The target was the IMS import disulfide relay-system CHCH-CHCH-like Cx9C domain-containing protein from Mucoromycota.

Target sequence: MDDTLAQVQAKCALQLEMYQKCVGNYPDSWDKSCVQQRNALTKCSEEHVGILKYVKQHCTSQIKAYDECLSANQTEPEKCVSALRELYLCTEATSAAYRQQQSKNDATDAKDQPSNTEKQ

Starting nanobody, numbered sequentially along the chain: QLQLQESGPGLVKPSETLSLTCTVSGGYTSGQHLEHSWIRQPPGKGLEWIGHIAVRHNIWYNPSLKNRVTISVDTSKNQFSLKLSSVTAADTAVYYCARLPKFRLGEVSRGQGTLVTVSS

Backbone model:
């Protein structure tokens, strides 16, 4: 059902290729060695892949809360289970809402060509 | 297409060990998607986090289950496993594995879930 990975491939092919190559070159340290490539891929995906942009926009505070909790509790990440739960629930609900809206747009806009006027 | 599939016995006797495996297929690199959770939902209740696997096998557990749970990863098979020891009827639930994008490159996805019943 979900083809988000295909959209990332289609819209961010260069960034994805560069990240994949870096991970392959640093299999034991990619989490530190490939930060620049990861950030570039993330930026491209959040700008050009609709569902990822939508989730970032609607879950910004949950994303921040989780990232801040992990930074403050680097040796005890289990303290961040509540923030992780809230981020997961926001992301899941927001993704479902996006797909529901896209399904309505596809059904009602099949003949409207690439108009983005559906009530999103 | 990213897919998550839980497998394991659906019936476990009290005091024994519940053992489940999640197989991940699809996706474009393990470095982008190597954050997974085990989650459960007891009948009529909300979701409860069991444990979380961060990059490079940094694993944390829900403190309420910490002394009974082990999560492990087999990256060569794209599998991660859950063992929960000394089960009681309170551990009867639908068990899910879930993918959580560490860098917001993908979306949250959850397997179909598998019911595990603890009964003699």

All structures and binding effects described here, however plausible, were computed rather than measured.

The first variant changed the binder from L to I at position 100, L to D at position 105 and V to P at position 108, all in CDR3. The prediction flagged a possible large loss of affinity. Originally, L100 lay against target L84 and Y88, L105 against target L41, and V108 against target Y88 and T91. The variant could not be placed reliably, so disruption of these nonpolar contacts was only an inference.

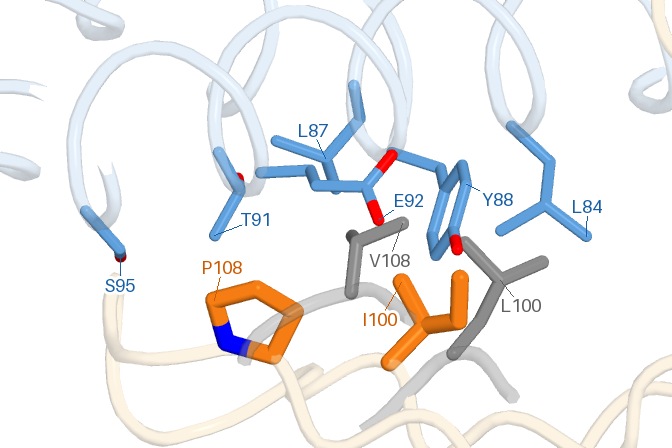
Binder V to P at position 108 and L to I at position 100, with old side chains gray, new ones orange, and target residues including L84, Y88 and T91 blue. Throughout, dashed lines are the polar contacts of just the one model drawn; the text goes by what most predictions agree on, which may be fewer bonds.

With Y to T at position 28 in CDR1 and L to I at position 105, the modelled nanobody seemed to bind more strongly than the starting design. Binder Y28 had rested on target L5 and L16, whereas T28 only grazed target Q9. Position 105 exchanged packing on target L41 for light contact with T42, S45 and L52. These sparser contacts did not explain the gain. This variant became the parent sequence, the basis for further replacements.

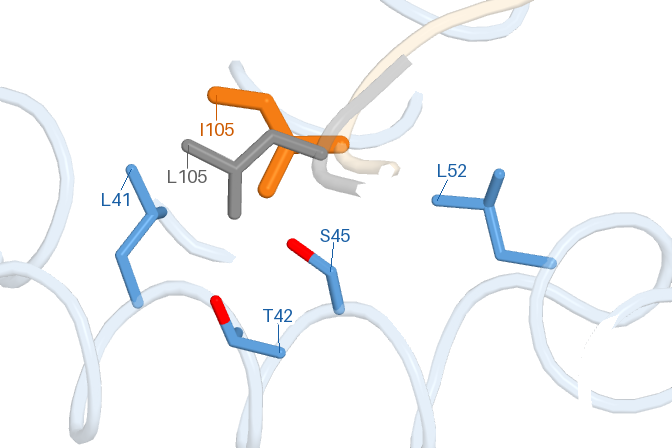
Binder L to I at position 105, beside target L41, T42, S45 and L52.

Per the model, T to Y at position 28 together with G to L at position 31 probably enhanced recognition. The restored tyrosine packed against target L5, and L31 brushed target L16 and Q20, where glycine had made no lasting contact. Binder H33 also gained packing with target W30, and binder R104 a salt bridge to target E46. The larger CDR1 side chains may have seated the loop better, though their contributions were inseparable. Both entered the parent sequence.

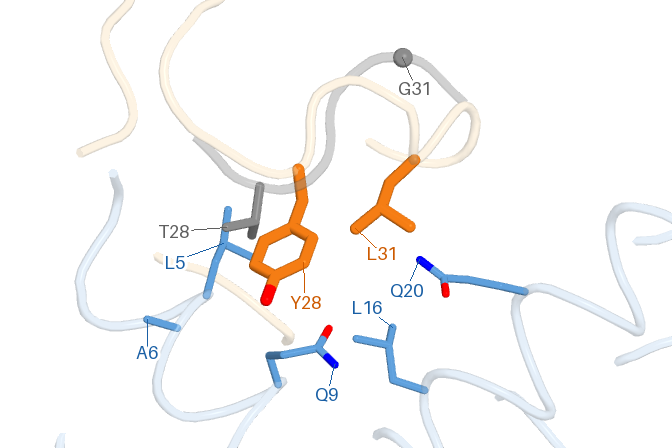
Binder T to Y at position 28 and G to L at position 31, near target L5, Q9, L16 and Q20.

The variant with V to T at position 55 in CDR2 and E to P at position 107 in CDR3 showed reduced predicted binding. Binder E107, although near the like charge of target D2, had hydrogen-bonded to target T4, touched I51 and formed a salt bridge with target R99. Proline kept only packing against T4. Binder T55 still met target W30 and added D31, while neighboring R56 traded its bonds to target D31 and the D28 backbone for a D28 salt bridge. Either polar rearrangement could have been costly.

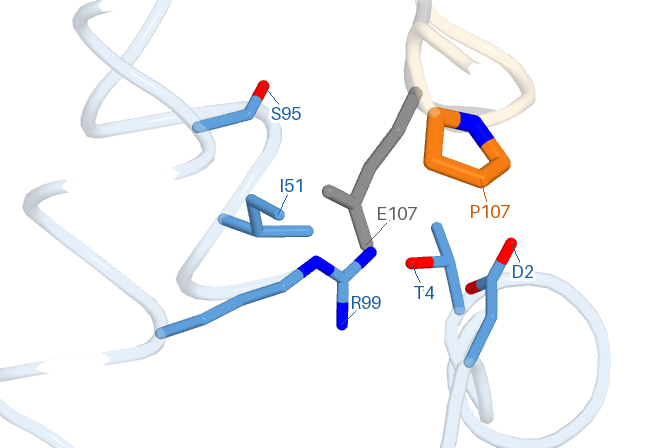
Binder E to P at position 107, with target D2, T4, I51 and R99.

Introducing A to L at position 98 and F to V at position 103 gave much looser computed binding. Binder position 98 stayed against target Y88. V103 kept the backbone hydrogen bond to target T42 and packing with R38, but met L41 instead of Y19, and binder H33 lost target W30. A short, branched side chain probably filled the aromatic ring's space poorly, although L98 may also have contributed.

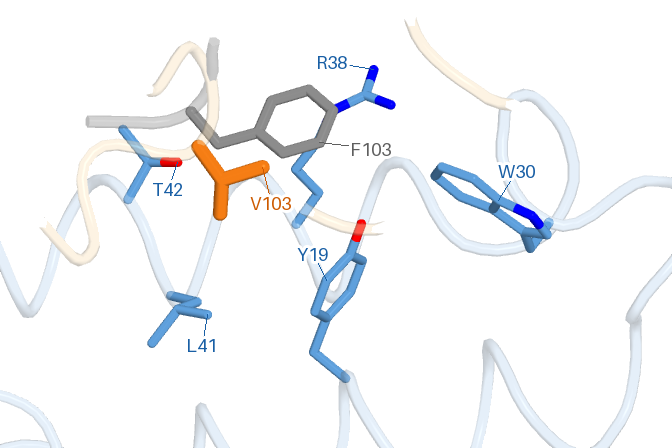
Binder F to V at position 103, among target Y19, R38, L41 and T42.

For A to I at position 98 with R to H at position 99, the takeaway was that predicted binding held steady. Isoleucine met target Y88 as alanine had, suggesting room for a larger group. Histidine gave up the arginine's faint contact with target L5, while binder R110 gained a hydrogen bond to target Y88. The parent sequence was retained.

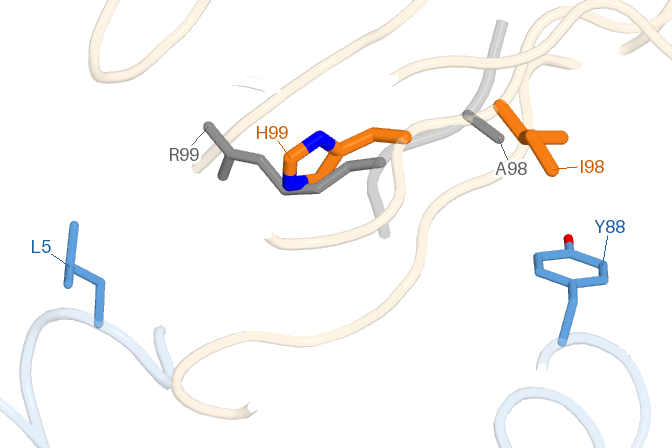
Binder A to I at position 98 and R to H at position 99, with target L5 and Y88.

Replacing Y with S at position 28, P with D at position 101 and I with D at position 105 raised a flag for a large predicted affinity loss. In the parent sequence, Y28 covered target L5 and I105 lay on target L41, while P101 had no stable partner. No dependable complex emerged. Plausibly, the polar replacements removed useful hydrophobic surface, or losing proline loosened CDR3.

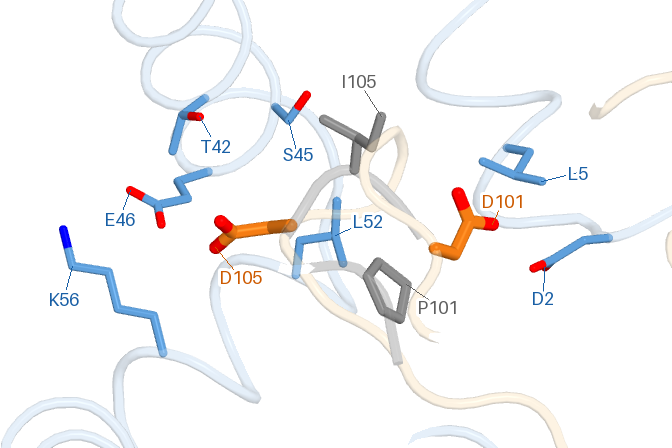
Binder I to D at position 105 and P to D at position 101, overlaid on the parent's pose near target L5, T42, S45 and L52.

A variant carrying G to K at position 26, I to T at position 105 and S to A at position 109 appeared in the model to bind about as strongly as the parent sequence. Position 26 stayed free of the target, and position 109 still skimmed target Y88. T105 preserved packing against target L41 and added T42, so an uncharged, branched side chain seemed sufficient there. None was carried forward.

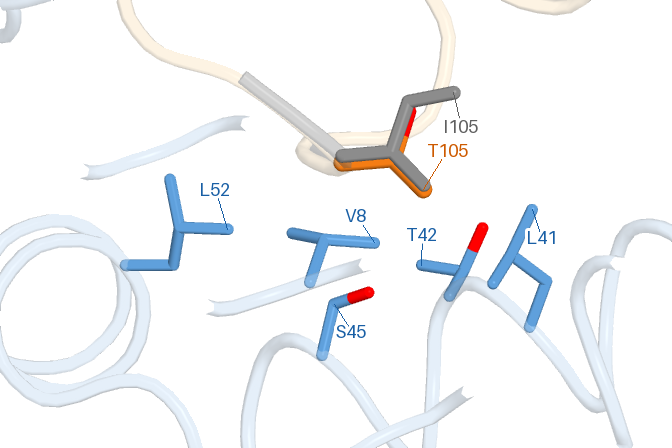
Binder I to T at position 105, beside target L41, T42 and L52.

According to the prediction, R to Y at position 56, Y to L at position 61 and R to G at position 104 probably impaired recognition severely. Binder R56 had formed a salt bridge with target D31 and a hydrogen bond to the D28 backbone. Binder R104 had paired with target E46 and leaned on I63, while binder Y61 only grazed target E78. The variant's placement was uncertain, but removing positive charges that faced acidic residues offered a likely explanation.

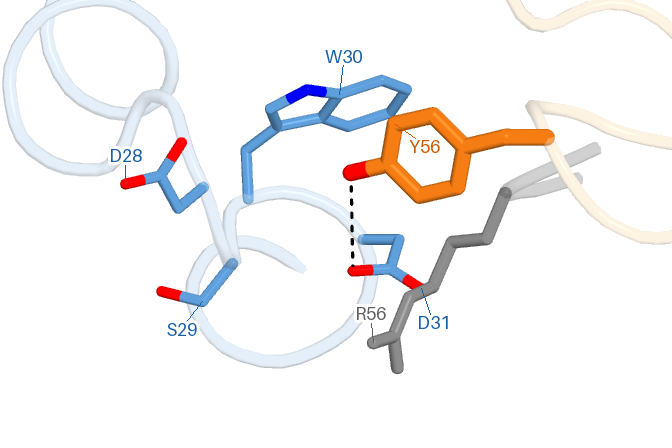
Binder R to Y at position 56, with target D28, S29, W30 and D31.

The variant combining G to N at position 106 and E to M at position 107 showed greatly reduced computed binding, with no trustworthy bound arrangement. Binder G106 had lightly touched target T4, L5 and L52, where a side chain might have crowded the loop. Methionine could not have reproduced the glutamate's salt bridge to target R99. Either replacement might have been responsible.

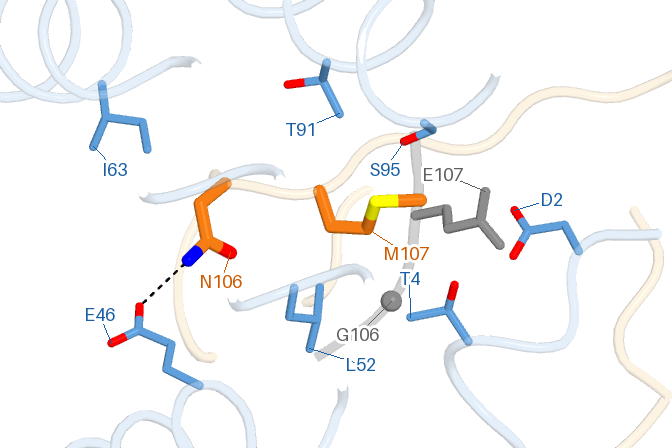
Binder E to M at position 107 and G to N at position 106, near target D2, T4 and L52.

When Y to W at position 28 and V to Y at position 108 were introduced, modelled binding loosened. Binder W28 met target Q9 and L16 in place of L5. Binder Y108 kept valine's partners, target Y88, T91 and E92. In the framework, I39 gained contact with target Y88 and W49 lost target V81, hinting that added bulk had shifted the fit.

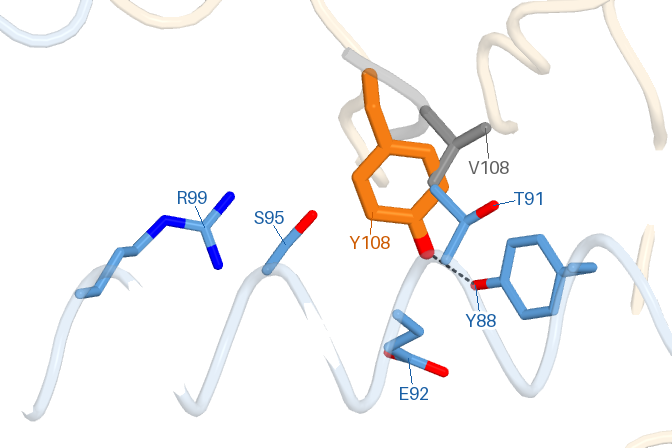
Binder V to Y at position 108, against target Y88, T91 and E92.

The upshot of G to W at position 26, W to V at position 60 and R to W at position 99 was that predicted binding deteriorated sharply. Binder G26 and R99 had made little or no contact, but W60 in CDR2 had spread across target P77, E78, V81 and L84. Valine was probably too small for that surface, although without a reliable structure the new tryptophans could not be excluded as causes.

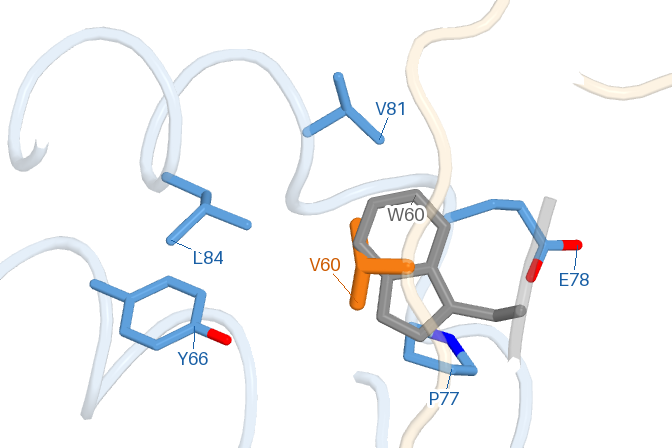
Binder W to V at position 60, with target P77, E78, V81 and L84.

The combination of W to F at position 60, F to L at position 103 and S to V at position 109 was flagged for a possible steep fall in computed affinity. F60 kept the tryptophan's partners, and L103 still met target Y19, R38 and T42. Position 109 brushed target M1 instead of Y88. Elsewhere, binder W49 lost target V81 and binder V108 lost target E92. The smaller side chains at 60 and 103 may have reached the same neighbors while filling the space less completely.

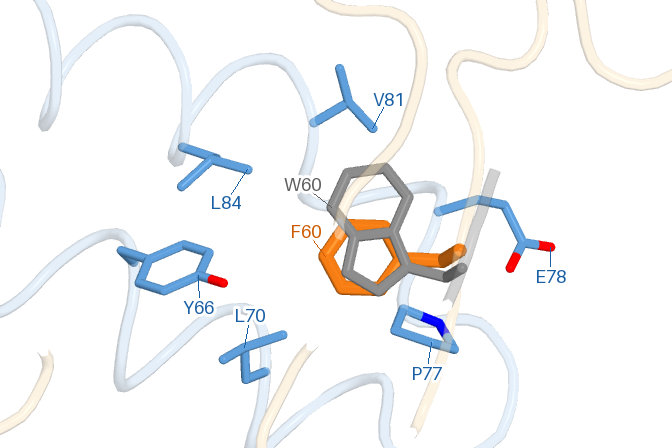
Binder W to F at position 60, facing target P77, E78, V81 and L84.

With G to E at position 26 and R to N at position 56, the modelled variant seemed to bind less strongly than the parent sequence. Position 26 again had no lasting contact. The short, neutral N56 merely skimmed target W30, giving up the arginine's packing, its salt bridge to target D31 and its hydrogen bond to the D28 backbone. This made position 56 the likelier cause.

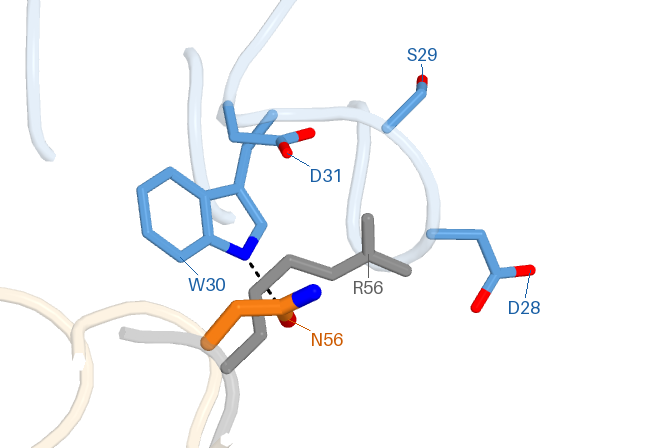
Binder R to N at position 56, beside target D28, W30 and D31.

Per the model, F to E at position 103 with S to I at position 109 probably impaired recognition greatly. E103 formed a salt bridge with target R38, but lost the ring's packing against Y19 and R38 and the backbone hydrogen bond to T42. I109 no longer reached target Y88, and binder E107 lost target I51. A new charge pair apparently could not make up for the lost packing.

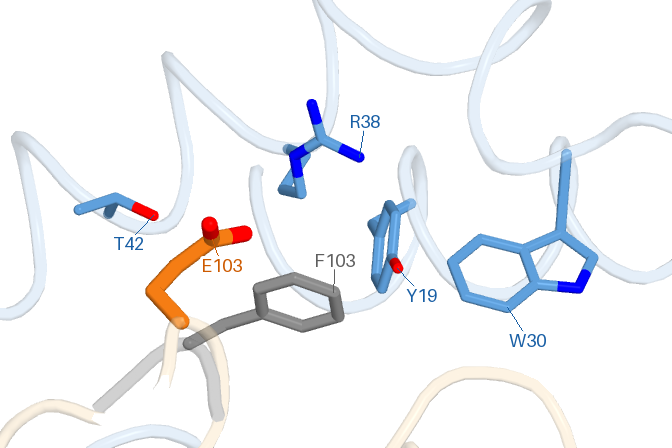
Binder F to E at position 103, among target Y19, W30, R38 and T42.

The variant with I to D at position 105 and V to P at position 108 showed much weaker predicted binding. D105 left target L41 for a salt bridge with R38, while P108 only grazed target T91 and S95, abandoning Y88 and E92. Binder F103 also lost its packing on target R38, and binder R104 its bridge to target E46. Aspartate may have drawn the loop out of place, or proline distorted its backbone.

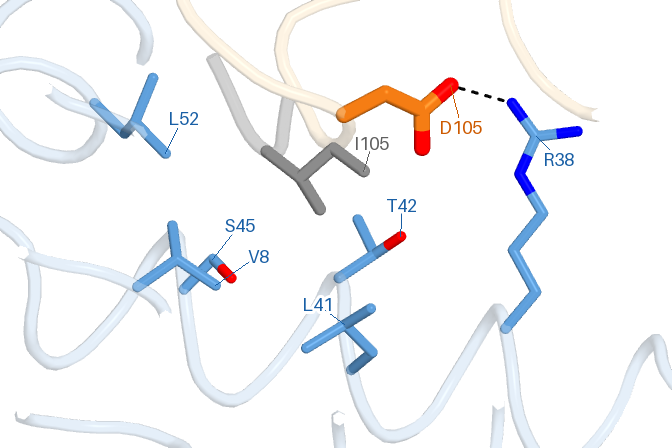
Binder I to D at position 105, near target R38, L41 and T42.

Introducing H to W at position 33 and K to W at position 102 left computed binding steady. Binder position 33 moved from target W30 to Y19, and W102 reached target L5, where lysine had lacked a stable partner. However, binder R104 lost its bridge to target E46, and binder E107 approached the like charge of target D3. Gains and losses may have cancelled, and the parent sequence stood.

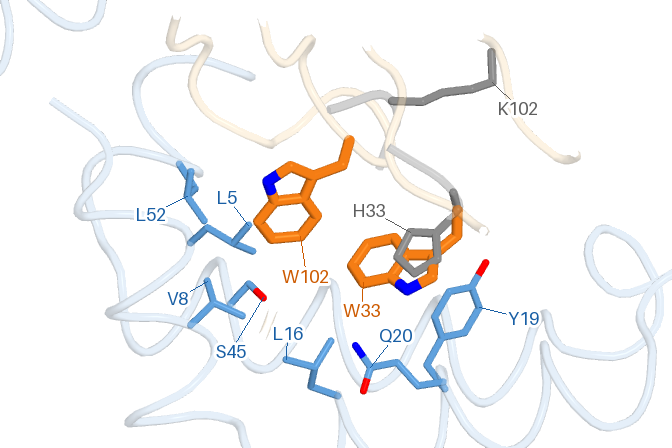
Binder K to W at position 102 and H to W at position 33, with target L5, L16 and Y19.

For Y to W at position 61 with R to N at position 99, the takeaway was a large deterioration in predicted binding. Position 61 still just brushed target E78, and N99 lost only a faint contact with target L5, so direct contacts explained little. An indirect effect was possible, since binder R56 lost its bridge to target D31 and binder V108 lost target E92, despite some new contacts elsewhere.

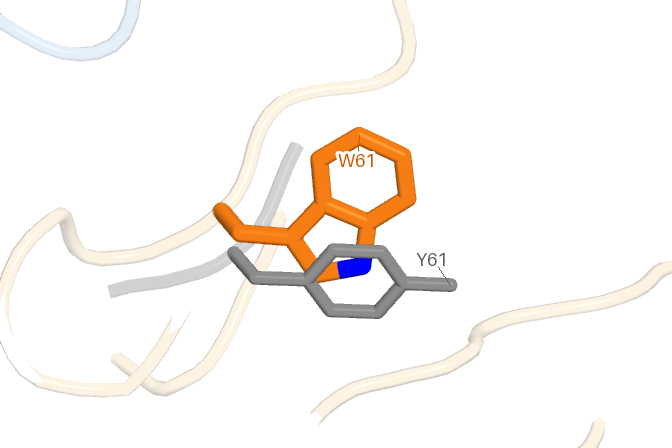
Binder Y to W at position 61, with no target residue near enough to be drawn.

Replacing G with T at position 27, H with I at position 33 and S with G at position 109 was flagged as a possible gain in predicted affinity. T27, like glycine, made no stable contact, and position 109 still skimmed target Y88. I33 packed against target Y19 instead of W30, while binder Q32 took up contact with that tryptophan. Covering both aromatic residues may have helped, though no replacement was isolated. All three were kept.

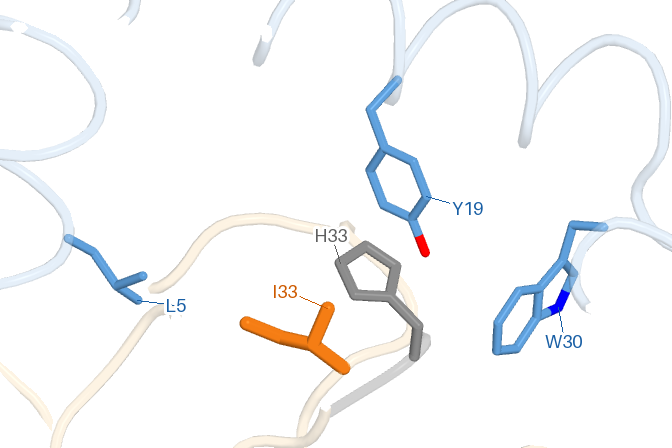
Binder H to I at position 33, near target L5, Y19 and W30.

This variant was the best overall and was predicted to bind far better than the start, from which it differed by T27, L31, I33, I105 and G109.

Final sequence: QLQLQESGPGLVKPSETLSLTCTVSGTYTSLQILEHSWIRQPPGKGLEWIGHIAVRHNIWYNPSLKNRVTISVDTSKNQFSLKLSSVTAADTAVYYCARLPKFRIGEVGRGQGTLVTVSS

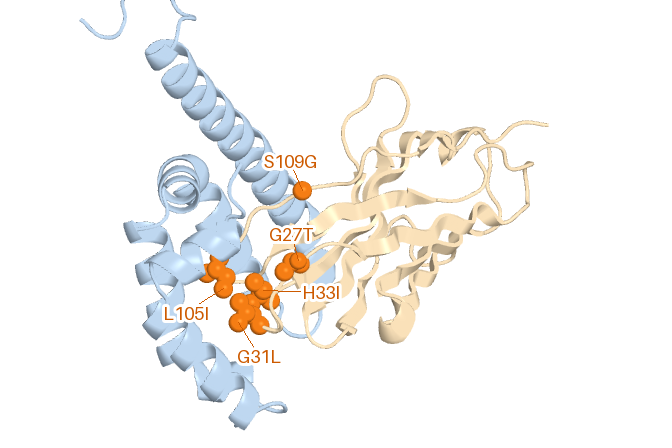
The whole final complex, with the target pale blue, the binder pale orange and side chains differing from the start as orange spheres.

Against this target, the predictions favored broad nonpolar packing on the helices. Binder W49, W60, L100 and V108 covered the target surface from P77 to E92, and binder F103 lay against target W30 and R38 while its backbone bonded to T42. Large aromatic rings were preferred at binder positions 60 and 103, compact valine at 108, and an uncharged side chain such as isoleucine at 105. In CDR1, the favored combination placed L31, Q32 and I33 against target Y19, Q20, V23 and W30.

The predictions also favored complementary charges: binder R56 with target D31, binder R104 with target E46 and D67, binder E107 with target R99, and binder R110 with target E92. Although replacements were always judged in groups, the results argued against removing the charges at binder positions 56, 104 and 107, shrinking the aromatic side chains at 60 and 103, placing aspartate at 105 or glutamate at 103, and putting proline at 107 or 108.